# Side-chain replacements in a minibinder against a cytidylate kinase-like protein

The target is a cytidylate kinase-like family protein from Eubacteriales.

Target sequence: MFKSGGTYMDKQILIALGRTCGSGGHVIAERIAEHFGISLYDKNILKHIADENNSDYEELVKYDEKKRNIFLSRKYNEHNASMEDVLAQMQADFIKEKAASGESFVVVGRCADVALHGNENLITIFVNAEDDARIKRIMTADKLSEKEAKVFIEKKDKQRRNYHDSHGVEGWGDATTYDICISSSYFGIEETADFLCAYIEKRMAKLK

Starting binder: NLEEFKEGLEELKEIAKEAKEDKDEENIEEARSTYTPVYKIFRESKNSPEEKKIFKQIQGIVILIAELFEDVFDRVKNQ

All structures and outcomes here are computed predictions, and none has been checked by experiment.

## Ala16Ser + Glu21Val + Arg43Ser

This design is predicted to bind much worse than the starting binder, the first running best. In that binder, Ala16 and Glu21 only graze the target, whereas Arg43 lies against target Gln89 and forms a salt bridge with target Asp93. Losing the bridge is a plausible cause, but the replacements come together and yield no reliable model of the complex.

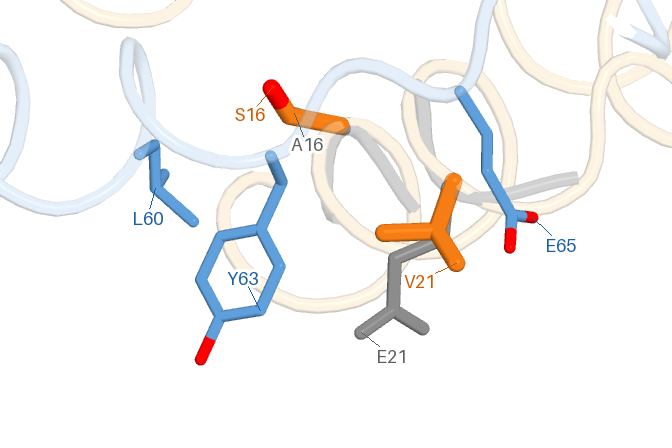
Glu21Val and Ala16Ser are overlaid on the earlier pose near target Leu60, Tyr63 and Glu65, with old side chains gray, new ones orange and target residues blue. Dashes in these pictures mark polar contacts in a single prediction; the description keeps to bonds found in a majority of the models.

## Tyr39His

Tyr39His is predicted to weaken binding. Both rings, on binder helix 2, contact target Val86 and Met90. The smaller, more polar histidine probably covers this hydrophobic patch less well.

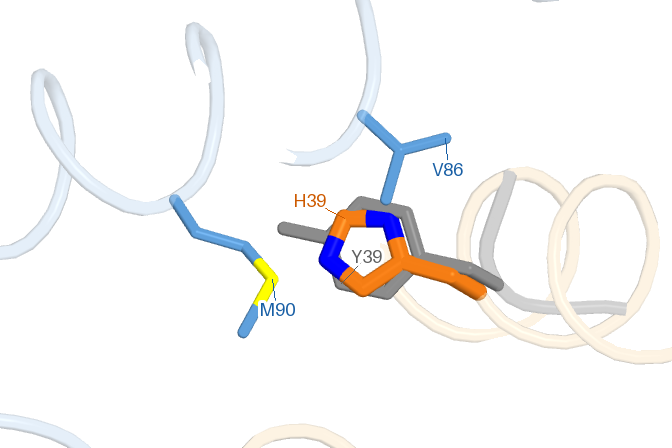
Tyr39His is shown by target Val86 and Met90, with the old binder overlaid on the new pose.

## Arg43Met

Arg43Met alone is predicted to be very harmful, and the binder's placement becomes uncertain. Methionine is long and flexible but, like the earlier serine, cannot pair with target Asp93. The starting pose therefore seems to depend on this positive charge.

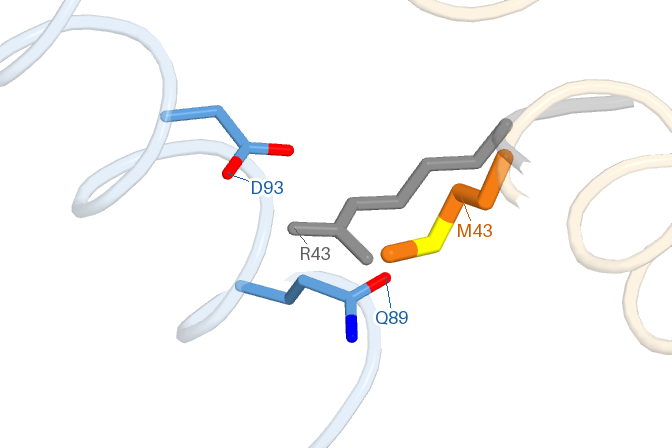
Arg43Met is overlaid on the earlier pose beside target Gln89 and Asp93.

## Arg32Ala

With Arg32Ala, the design is predicted to bind better and becomes the running best. Alanine keeps arginine's contact with target Met83, but the pose shifts. Binder Ile28 now reaches Met83, binder Tyr35 trades Met83 for target Met90, and binder Thr36 and Tyr39 draw away from target Val86. Removing a long, charged side chain may let helix 2 settle more comfortably on this nonpolar surface.

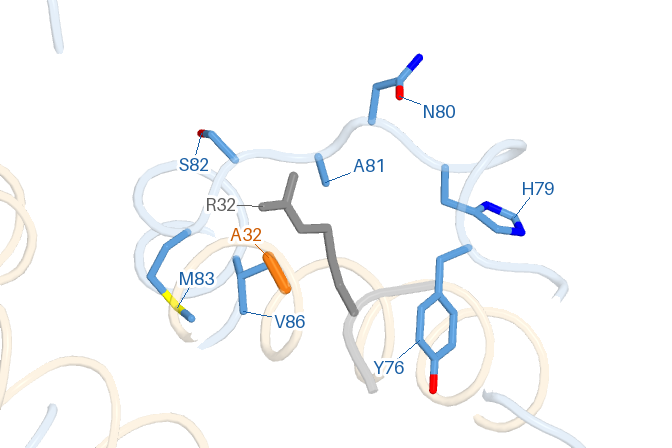
Arg32Ala is shown with target Tyr76, His79 through Met83, and Val86.

## Glu14Gln + Thr34Val + Thr36Glu

These replacements are predicted to be harmless but bring no gain, so they are dropped. All three positions previously had little or no contact. Now Gln14 meets target Arg68, Val34 meets target Tyr76, and Glu36 meets target His79 and Ala81. Additional contacts evidently need not improve a prediction.

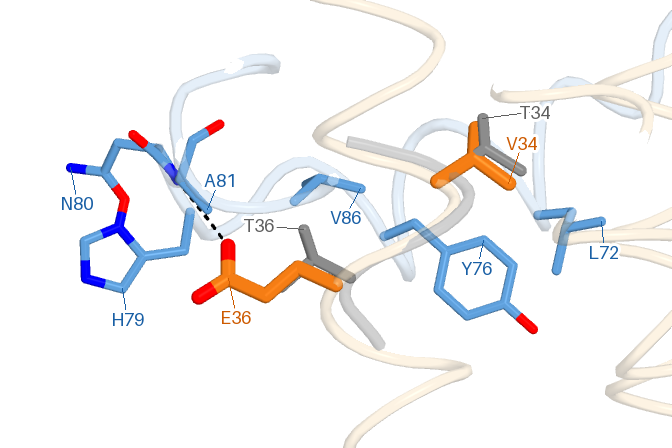
Thr36Glu and Thr34Val appear near target Leu72, Tyr76, His79, Ala81 and Val86.

## Ile41Trp + Val72Leu + Arg75Gln

The prediction for this trio is much worse binding. Trp41 makes a new contact with target Tyr76, and Leu72 extends from target Met83 to Glu84, but neutral Gln75 gives up arginine's salt bridge to that glutamate. The pose also shifts, separating binder Tyr35 from target Val86 and Met90. Either the lost charge or the added bulk could be responsible.

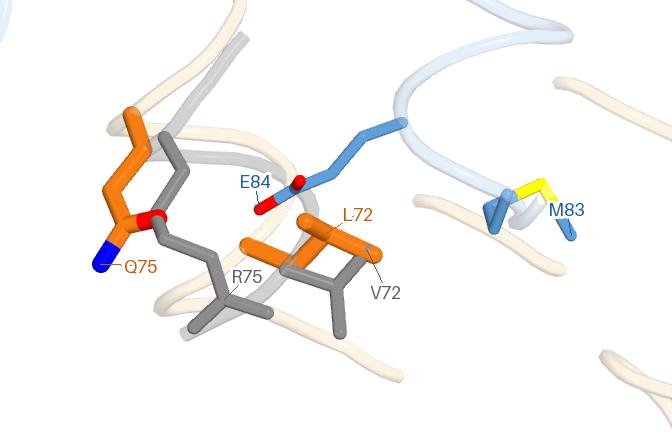
Val72Leu and Arg75Gln are shown with target Met83 and Glu84.

## Ser33Lys + Gln59Lys + Lys77Ala

Together these are predicted to weaken binding sharply. Lys33 gains contact with target His79, while Lys59 puts a charge beside target Ile49 and Met90, where neutral glutamine touched Met90. Ala77 keeps the backbone hydrogen bond to target Arg110 but no longer reaches target Lys43. A charge against nonpolar side chains may be costly, though its share in this shifted pose is unknown.

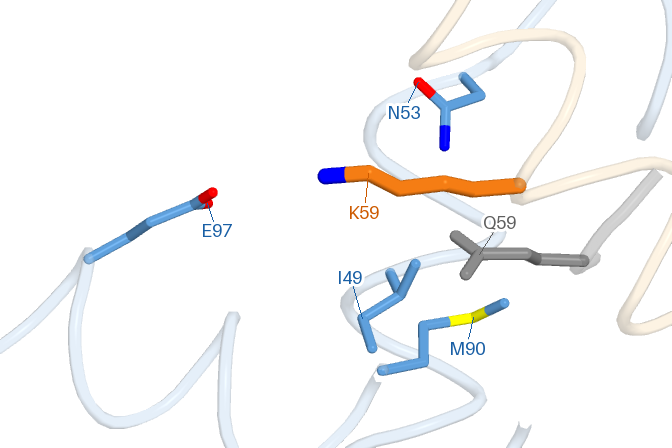
Gln59Lys appears among target Ile49, Asn53, Met90 and Glu97.

## Lys20Arg + Tyr35Asp + Gln57Leu

This combination is predicted to bind far worse and has no dependable pose. In the running best, Lys20 rests against target Tyr57, Gln57 makes only glancing contacts, and Tyr35 covers target Val86 and Met90. Exchanging that ring for a short, charged aspartate is the likeliest problem, although it is not tested alone.

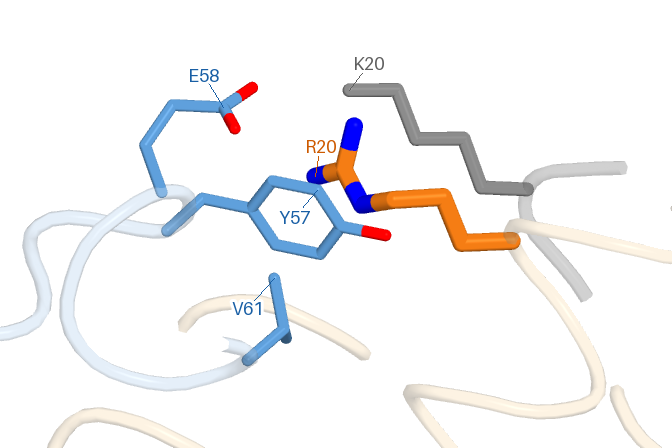
Lys20Arg is overlaid on the earlier pose near target Tyr57, Glu58 and Val61.

## Gln59Trp + Ala66Met + Lys77Gln

These replacements are predicted to be strongly harmful, leaving the binder's position unresolved. Beforehand, Gln59 touches target Met90, Ala66 fits against target Met83 and Leu87, and Lys77 lies along target Lys43. Tryptophan and methionine suit nonpolar surfaces chemically, but they may be too large for this face of helix 3.

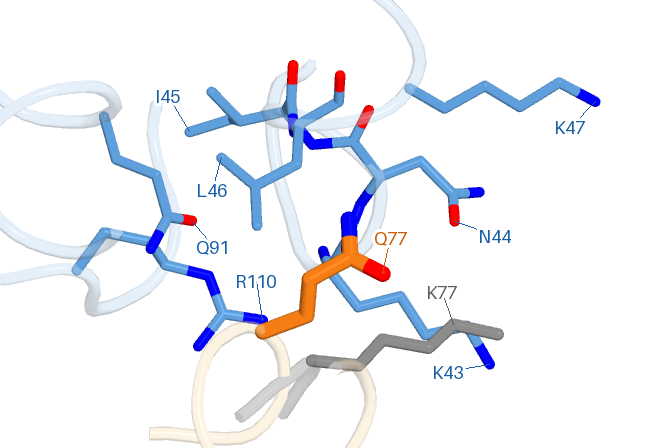
Lys77Gln is shown with target Lys43 through Lys47, Gln91 and Arg110.

## Thr36Arg + Pro37Ile

This pair is predicted to strengthen binding and joins Arg32Ala in the running best. Where threonine only brushed the target, Arg36 contacts target Ala81 and forms a salt bridge with target Glu78. Proline had no steady contact, whereas Ile37 meets target Leu72, Ser73, Tyr76 and Glu78. Removing proline may also regularize helix 2, but the two contributions cannot be separated.

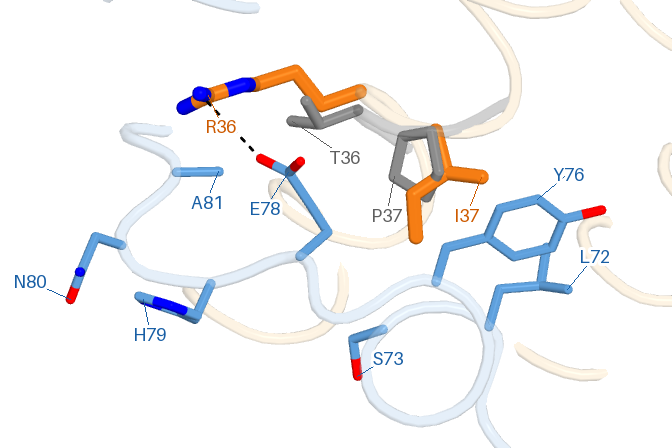
Pro37Ile and Thr36Arg face target Leu72, Ser73, Tyr76 and Glu78 through Ala81.

## Arg75Lys

Arg75Lys is predicted to leave binding essentially unchanged and is not kept. Lysine preserves the salt bridge from binder helix 4 to target Glu84, suggesting that either positive side chain serves.

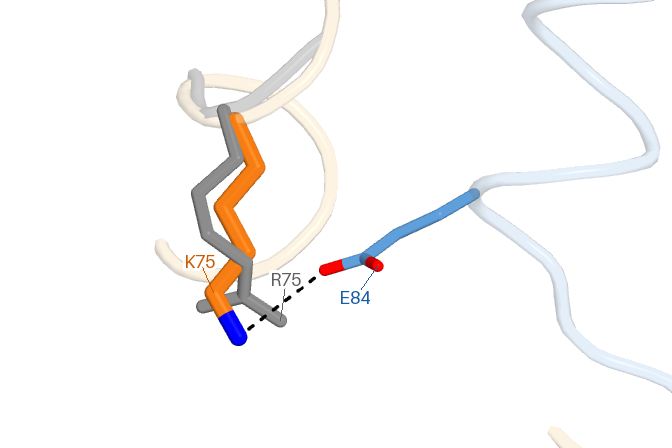
Arg75Lys is shown beside target Glu84.

## Ile63Val + Leu64Glu + Gln79Arg

Here the design is predicted to bind much worse. Ile63 touches target Leu46, Ile49, Ala50 and Met90, but the shorter valine loses Ile49 and Met90. Glu64 stays against target Tyr57 and adds a hydrogen bond. Arg79 gains a salt bridge to target Glu84 but loses the backbone hydrogen bond to target Arg19. The new polar contacts may not repay the poorer hydrophobic fit on helix 3.

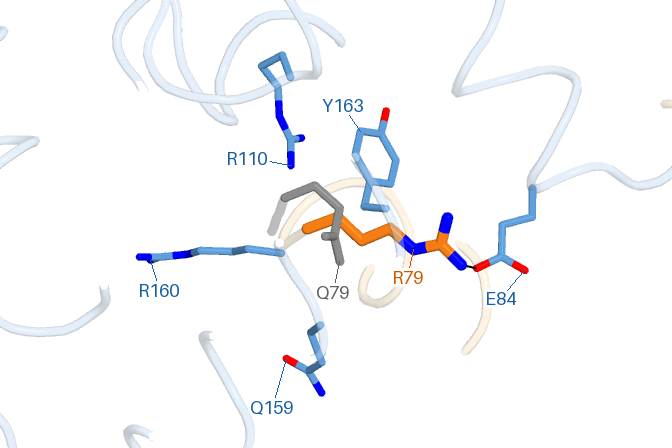
Gln79Arg appears with target Glu84, Arg110, Gln159, Arg160 and Tyr163.

## Gly60Ala + Phe73Tyr + Lys77Leu

This design is predicted to bind better, and all three replacements enter the running best. Ala60 reaches target Ala50, which glycine did not, and alanine generally stabilizes helices. Tyr73 retains phenylalanine's contact with target Leu46. Leu77 keeps both the contact with target Lys43 and the backbone hydrogen bond to target Arg110, while removing a positive charge near them. Snugger packing and reduced repulsion are both plausible explanations.

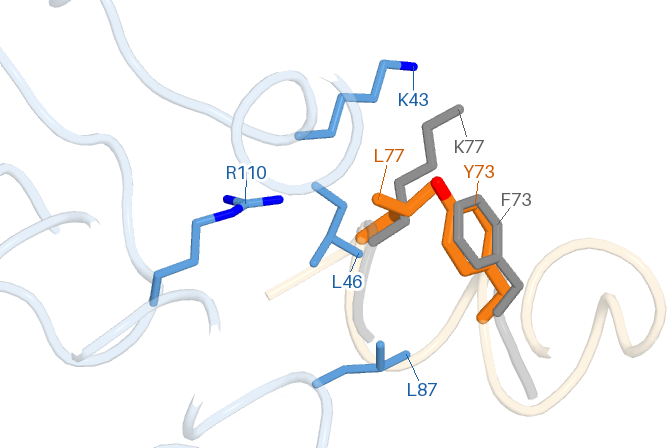
Lys77Leu and Phe73Tyr are shown with target Lys43, Leu46, Leu87 and Arg110.

## Lys13Thr + Val62Met + Asn78Asp

Binding is predicted to weaken greatly with this set. Thr13 loses most of lysine's contact with target Leu60, Met62 keeps valine's contacts with target Met83 and Met90, and Asp78 adds a salt bridge to target Lys156. The pose shifts, breaking hydrogen bonds from binder Glu4 and Glu11 to target Tyr76 and Leu72, respectively. The larger methionine might force this movement, but it is not isolated.

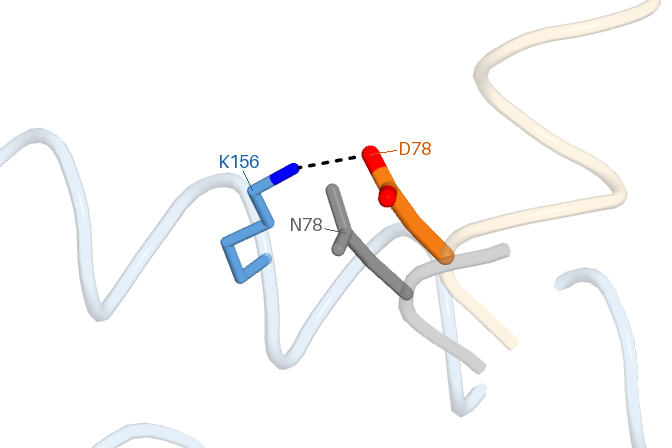
Asn78Asp is shown beside target Lys156.

## Tyr39Pro

Tyr39Pro is predicted to be severely harmful. In the running best, Tyr39 lies against target Gln89 and hydrogen-bonds to target Asp93. Proline does neither and probably distorts helix 2, since the salt bridge from binder Arg36 to target Glu78 also disappears. Together with the histidine result, this suggests that tyrosine's size and reach matter.

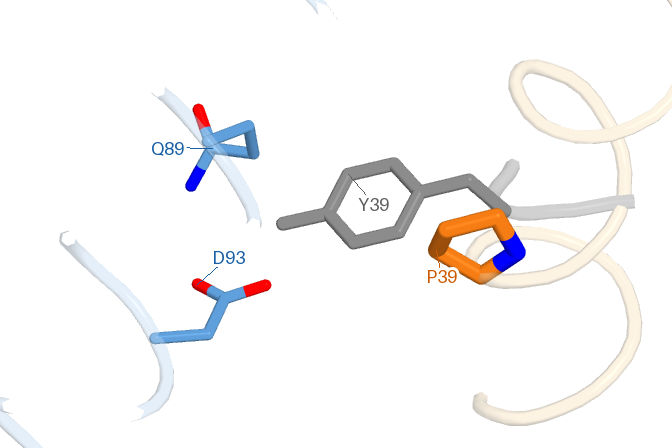
Tyr39Pro is shown near target Gln89 and Asp93.

## Ser33Phe + Lys56Thr

The pair is predicted to bind worse. Phe33 adds target Tyr76 to serine's contact with target Glu78, and Thr56 meets target Glu52 and Asn53, where lysine only skimmed Glu52. However, binder Glu4 and Glu11 lose their hydrogen bonds, and binder Ala32 leaves target Ala81. The bulky ring may disturb its neighbors' fit.

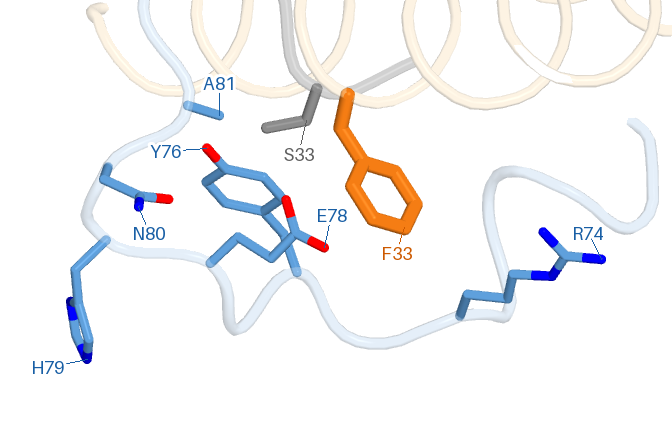
Ser33Phe appears with target Arg74, Tyr76 and Glu78 through Ala81.

## Glu7Asp + Ala60Met + Gln79Leu

These replacements are predicted to be neutral and are not retained. Position 7 stays peripheral, while Met60 extends beyond target Ala50 to Asn53 and Tyr57. Leu79 adds contact with target Arg110 and keeps glutamine's contact with target Tyr163. Its hydrogen bond to target Arg19 also survives, as it uses the binder's backbone.

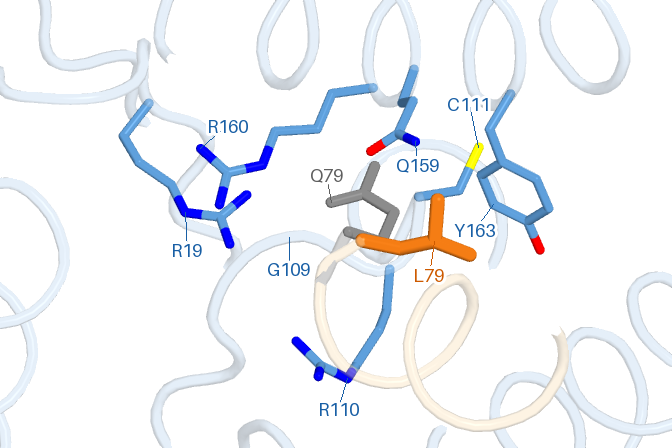
Gln79Leu is shown with target Arg19, Arg110, Gln159, Arg160 and Tyr163.

## Gly8Asp + Lys17Met

This design is predicted to bind far worse and is discarded. Asp8 loses glycine's faint contact with target Leu72, while Met17 reaches target Leu60, which lysine did not. The pose shifts, binder Glu4 and Glu11 lose their hydrogen bonds, and binder Ile28 leaves target Met83. The small local changes do not explain so large an effect.

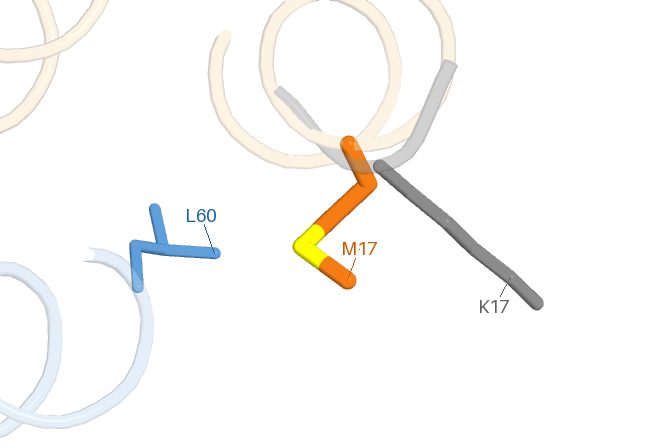
Lys17Met is shown near target Leu60, with the old binder overlaid on the new pose.

## The final design

The best design carries Arg32Ala + Thr36Arg + Pro37Ile + Gly60Ala + Phe73Tyr + Lys77Leu. It is predicted to bind much better than the starting binder, with a confidently modelled interface.

Final binder: NLEEFKEGLEELKEIAKEAKEDKDEENIEEAASTYRIVYKIFRESKNSPEEKKIFKQIQAIVILIAELFEDVYDRVLNQ

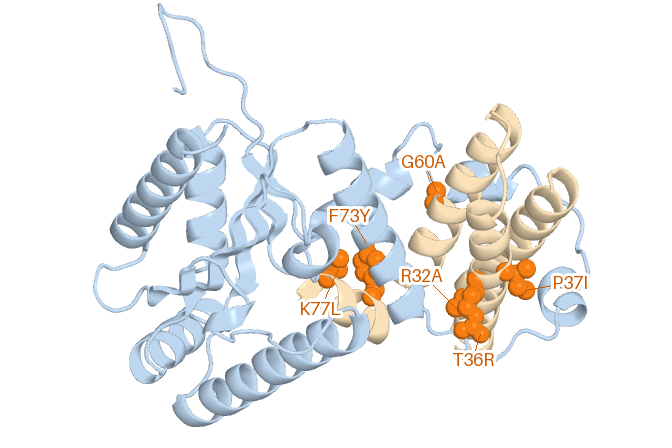
The final complex shows the target in pale blue, the binder in pale orange and the replaced side chains as orange spheres.

## What the predictions favor

At the center, the predictions favor closely fitted, uncharged side chains. Binder Ile63 spans target Leu46, Ile49, Ala50 and Met90. Binder Ala32, Tyr35, Val62 and Ala66 cover the patch formed by target Met83, Val86, Leu87 and Met90. Binder Ala60, Tyr73 and Leu77 are favored as a group, along target Ala50, Leu46 and Lys43.

Around this center, the favored binder residues are tyrosine at 39 for target Asp93, arginine or lysine at 75 for target Glu84, and Arg36 with Ile37 against the target surface around Tyr76 and Glu78. Binder Arg43 appears important in the starting pose and is retained, although its salt bridge is not a steady feature of the final model.

The clearest replacements to avoid are histidine or proline at binder position 39 and, in the starting pose, methionine at 43. On evidence from combined replacements only, the predictions also disfavor charge at 35, 59 or 64, added bulk at 59, 62 or 66, a shorter side chain at 63, and loss of the charge at 75.